Q: The target is bacterioferritin, an iron-storage protein, from Gammaproteobacteria. Its sequence is: MFFANADPRVLGYLGRALSLEFSAVQQYTTQARLAASWGLAAASERLQAEATEENEHVSRIIGRMLALGVAPNASQLRPVRLGRSLHELLLRDRELELALVQLYGDATRHCARMGDHDNRMFFETLLEEERAHGAELARWIEELEAASAQVVAPERAGGRR

The starting design is a 90-residue minibinder: MSKLEKRIAFIEEVKRELVEGLELSDSQITSELKIADDGKELTININITDGSRVKITATFNDDGTIDVLVEFALKDEEGYEYAFTLRKKV

Where on the target does it sit?

A: The site includes the target's N-terminal loop, with Phe2 and Phe3, a helix running through Pro8 to Arg16, and a strand and loop from Val70 to Arg78. The binder meets it mainly with its first helix and its fourth and fifth strands. All structures and binding outcomes here are computed predictions, not measurements.

Q: What does the mutation L86F do?

A: Binder Leu86, on the fifth strand, rests against target Phe2 and Val70. The mutation is predicted to improve binding, so this variant becomes the reference, the design that further mutations are made on and compared with. Phe86 keeps both partners and adds target Phe3, suggesting that a ring fills this hydrophobic patch more fully.

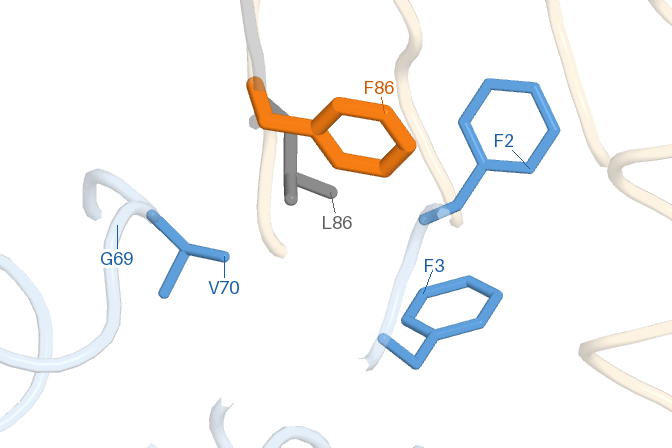
L86F with target Phe2, Phe3, Gly69 and Val70, showing the old side chain in gray, the new in orange and target residues in blue. Only one of the repeated predictions is pictured each time, with dashes for its possible hydrogen bonds; the text follows the consensus of the predictions, so the two can differ.

Q: What about L22I?

A: Leu22, at the end of the binder's first helix, touches target Pro8 and Arg9, and its backbone hydrogen-bonds to Arg9. Isoleucine is predicted to impair binding and is dropped. Those contacts survive, although binder Leu74 loses target Arg16. Branching close to the backbone may suit this helix less well.

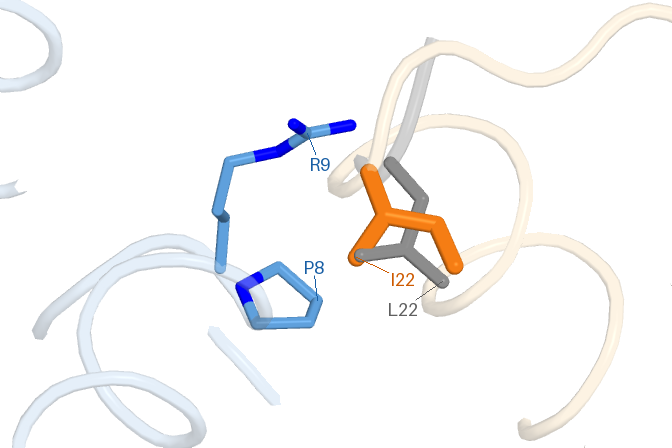
L22I beside target Pro8 and Arg9.

Q: And F84W?

A: Binder Phe84, on the fifth strand, lies against target Phe3, Leu11 and Val70. The prediction is impaired binding, so phenylalanine stays. Tryptophan reaches the same residues, but binder Phe86 loses Val70, perhaps because the larger ring crowds its neighbor.

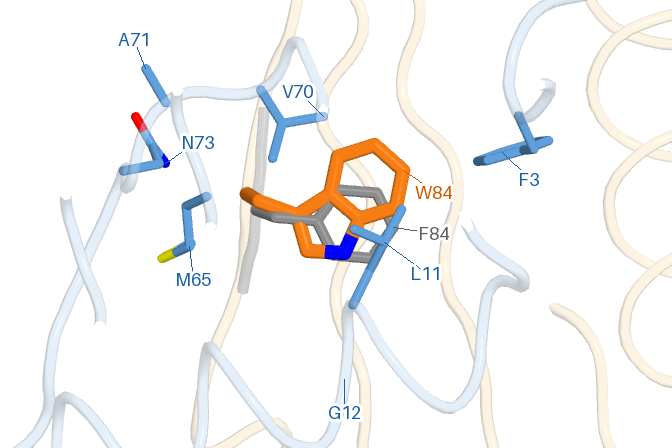
F84W among target residues including Phe3, Leu11 and Val70.

Q: How does V70I in the binder fare?

A: The binder's own Val70, on the fourth strand, has no stable contact with the target. Predicted binding is essentially unchanged, and the reference stands. Isoleucine makes no lasting contact either. A salt bridge from binder Glu81 to target Arg78 disappears at no evident cost.

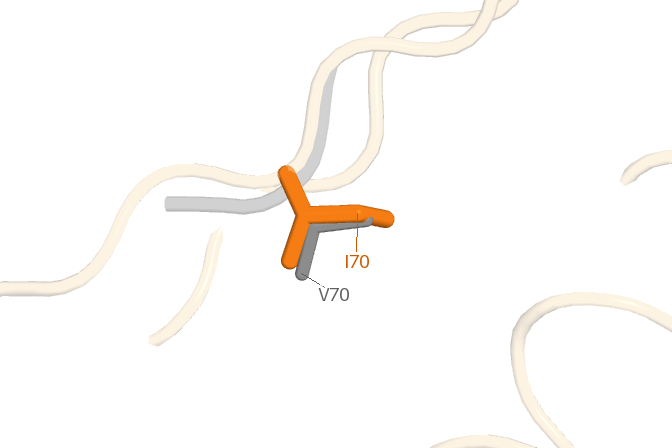
V70I, with no target residue near enough to show.

Q: What happens with F72K?

A: Phe72, also on the binder's fourth strand, covers target Gly12. Lysine is predicted to impair binding severely and is rejected. The variant cannot be placed reliably on the target, so its contacts are unknown. Glycine leaves a flat spot on a helix, which probably suits a ring far better than a flexible, charged chain.

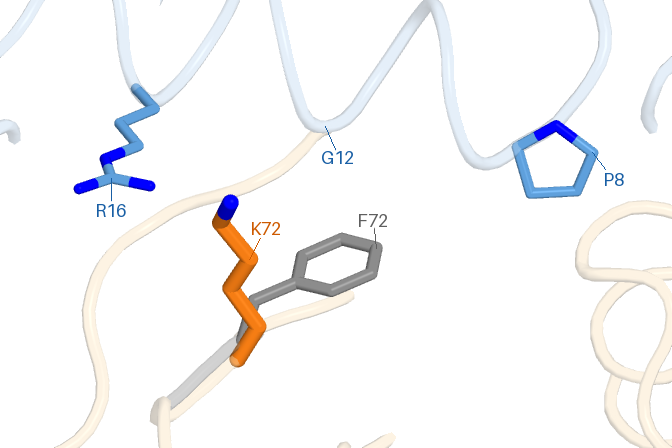
F72K overlaid on the reference's pose, with target Pro8, Gly12 and Arg16.

Q: And E81P?

A: Binder Glu81, on the fifth strand, lies against target Arg78 and forms a salt bridge with it. Binding is predicted to stay about level, and the mutation is not kept. Proline only grazes target Ser19, Ser75 and Gln76. Once again, the salt bridge looks dispensable.

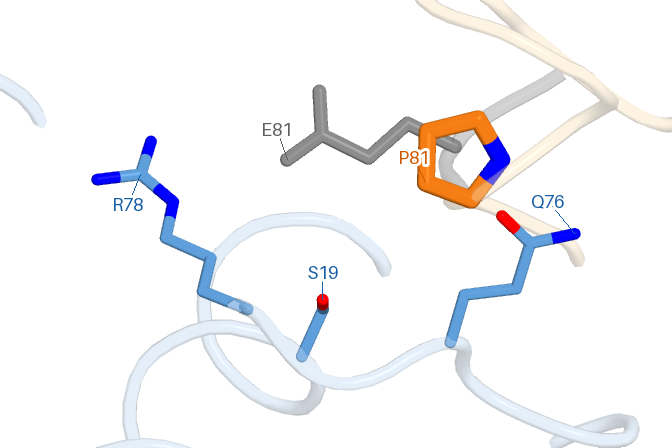
E81P with target Ser19, Gln76 and Arg78.

Q: What does L22Q do?

A: The reference still has Leu22 against target Pro8 and Arg9. Glutamine is predicted to improve binding greatly, making this variant, which also carries L86F, the reference. Gln22 still touches Pro8, keeps the backbone bond to Arg9, and adds a hydrogen bond to Pro8's backbone. Binder Glu23 also gains a salt bridge with Arg9. Neither leucine nor isoleucine has a side chain that can hydrogen-bond, which may explain the difference.

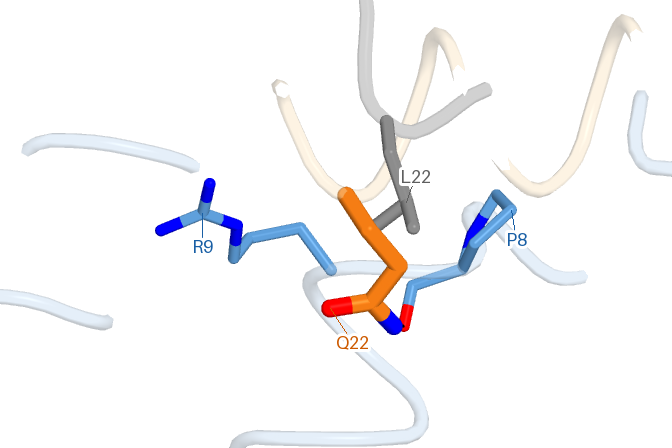
L22Q beside target Pro8 and Arg9.

Q: What about E12N?

A: Glu12, in the binder's first helix, has no consistent target partner. The mutation is predicted to be neutral and is left out. Asparagine finds no partner either, and binder Glu23 loses its salt bridge to target Arg113 without apparent penalty.

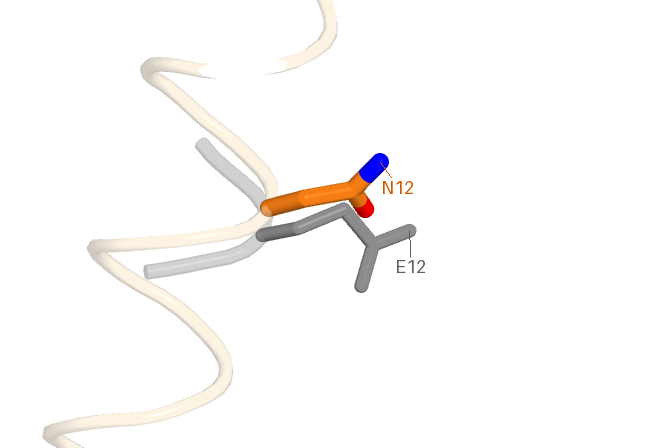
E12N, with no target residue within drawing range.

Q: And R87A?

A: Binder Arg87, on the fifth strand, shares a backbone hydrogen bond with target Gly69. Predicted binding holds steady, so the reference is retained. Alanine makes the same bond, which needs no particular side chain.

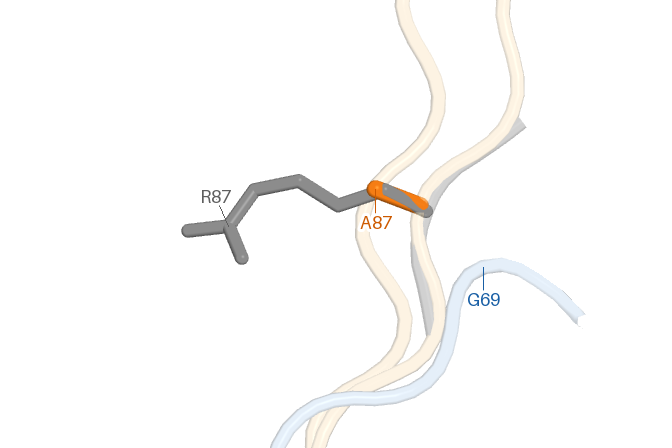
R87A next to target Gly69.

Q: How does V90W fare?

A: Val90, the binder's last residue, touches target Phe2. No appreciable change in binding is predicted, and valine stays. Tryptophan reaches target Met1 as well, but contact between two chain ends, which are often mobile, may be worth little.

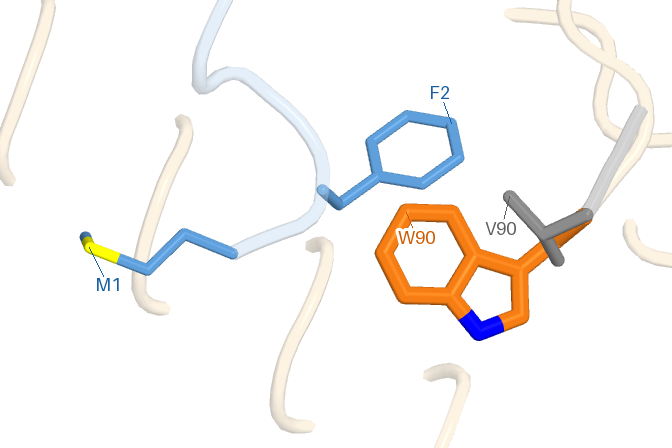
V90W with target Met1 and Phe2.

Q: What happens with K88I?

A: Lys88, on the binder's fifth strand, lies along target Phe2 and hydrogen-bonds to its backbone. This mutation is predicted to impair binding sharply and is discarded. Isoleucine still touches Phe2 but cannot make the bond, a likely cause of the loss. Contacts also shift elsewhere: binder Phe10 and Glu13 meet Phe2, while binder Gln22 and Phe72 lose their packing against target Pro8 and Leu11, respectively.

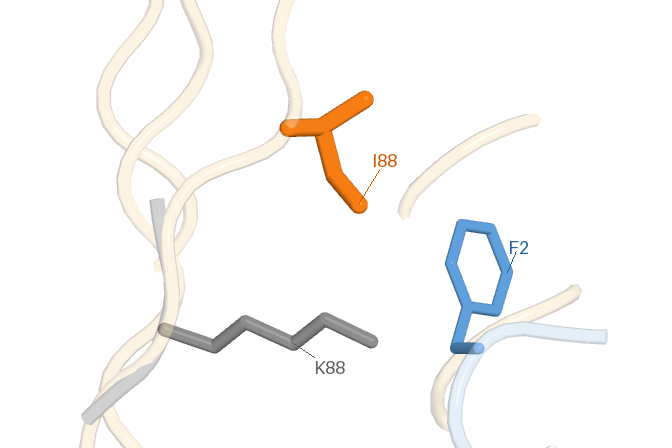
K88I at target Phe2, with the reference binder overlaid on the variant's pose.

Q: And A83M?

A: Binder Ala83, on the fifth strand, touches target Asn73, and its backbone hydrogen-bonds to Asn73 and Ser75. Predicted binding is much the same, so the variant is set aside. Methionine preserves the bonds and spreads onto target Ala74 and Ser75, but extra packing on this loop seems to add little.

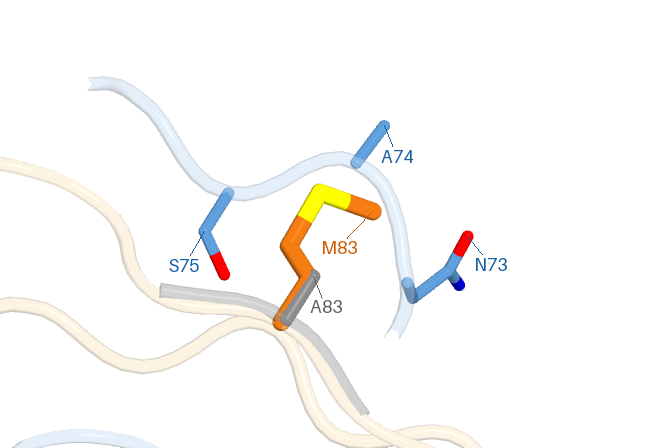
A83M with target Asn73, Ala74 and Ser75.

Q: What does E17L do?

A: Glu17, in the binder's first helix, contacts target Met1, Phe2 and Phe3, and hydrogen-bonds to the backbone of both phenylalanines. Leucine is predicted neither to improve nor to impair binding, and is not adopted. It retains only the packing against Phe3. The contacts do not explain why losing so much costs so little.

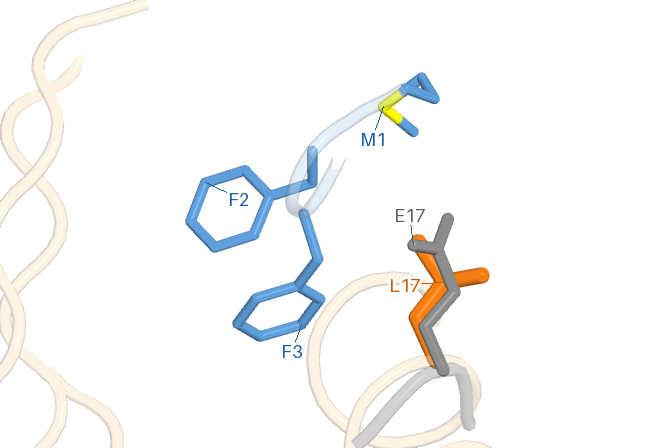
E17L with target Met1, Phe2 and Phe3.

Q: What about Y82F?

A: Binder Tyr82, on the fifth strand, lies across Gly12, Gly15 and Arg16 of the target helix. Removing its hydroxyl is predicted to impair binding greatly, so tyrosine remains. No dependable arrangement of the complex emerges. The hydroxyl may serve a polar role, but it shows no hydrogen bond to the target in the reference, so the cause is uncertain.

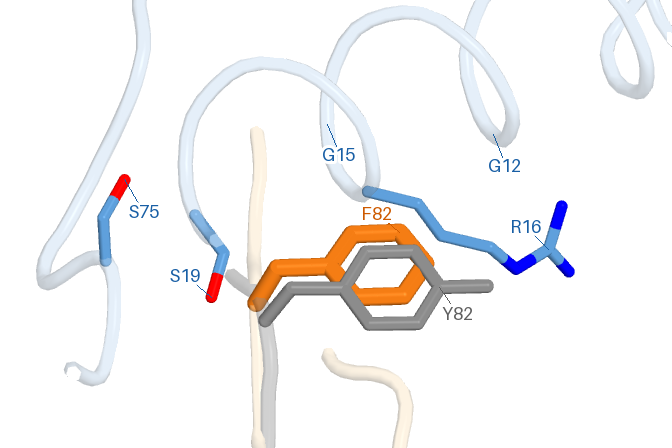
Y82F with target Gly12, Gly15, Arg16, Ser19 and Ser75.

Q: And E77G?

A: Glu77, in a binder loop, only brushes target Arg16. Glycine is predicted to impair binding heavily and is not kept. It has no stable target contact, and packing elsewhere shifts much as it does with K88I. Glycine may loosen the loop between the fourth and fifth strands, or the negative charge near Arg16 may matter.

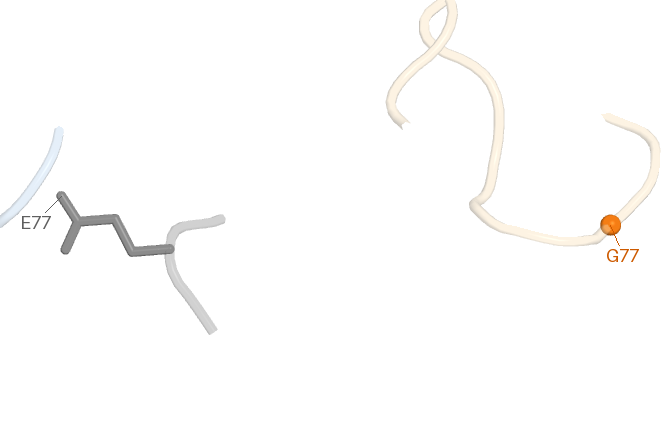
E77G, with the reference binder overlaid on the variant's pose and no target residue close enough to draw.

Q: Which design comes out best overall?

A: The variant carrying L86F and L22Q, which is predicted to bind far better than the start, with a confidently modelled interface. Its sequence is: MSKLEKRIAFIEEVKRELVEGQELSDSQITSELKIADDGKELTININITDGSRVKITATFNDDGTIDVLVEFALKDEEGYEYAFTFRKKV

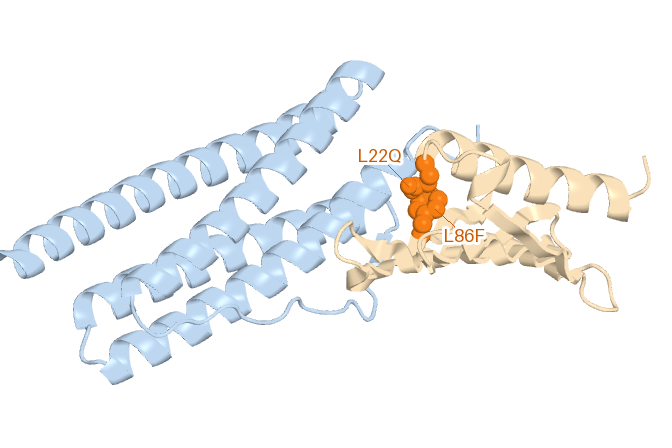
The final complex, with the target in pale blue, the binder in pale orange and the side chains changed by L86F and L22Q as orange spheres.

Q: What does this target want from a binder?

A: The predictions favor a strand that pairs with the target's backbone, here through binder positions 81, 83, 85 and 87, and presents aromatic rings in between. Binder Phe86 meets target Phe2 and Phe3, while binder Tyr82 and Phe84, joined by Phe72 from the fourth strand, cover the target helix around Leu11 to Arg16. They also favor polar side chains that reach the target's backbone: binder Gln22 at target Pro8, and binder Lys88 at target Phe2.

In the binder, they argue against isoleucine at 22 or 88, lysine at 72, glycine in place of Glu77, phenylalanine at 82 and tryptophan at 84. Positions 12, 17, 70, 81, 83, 87 and 90 each tolerate the one substitution tried, and simply adding contact at 83 or 90 brings no predicted gain.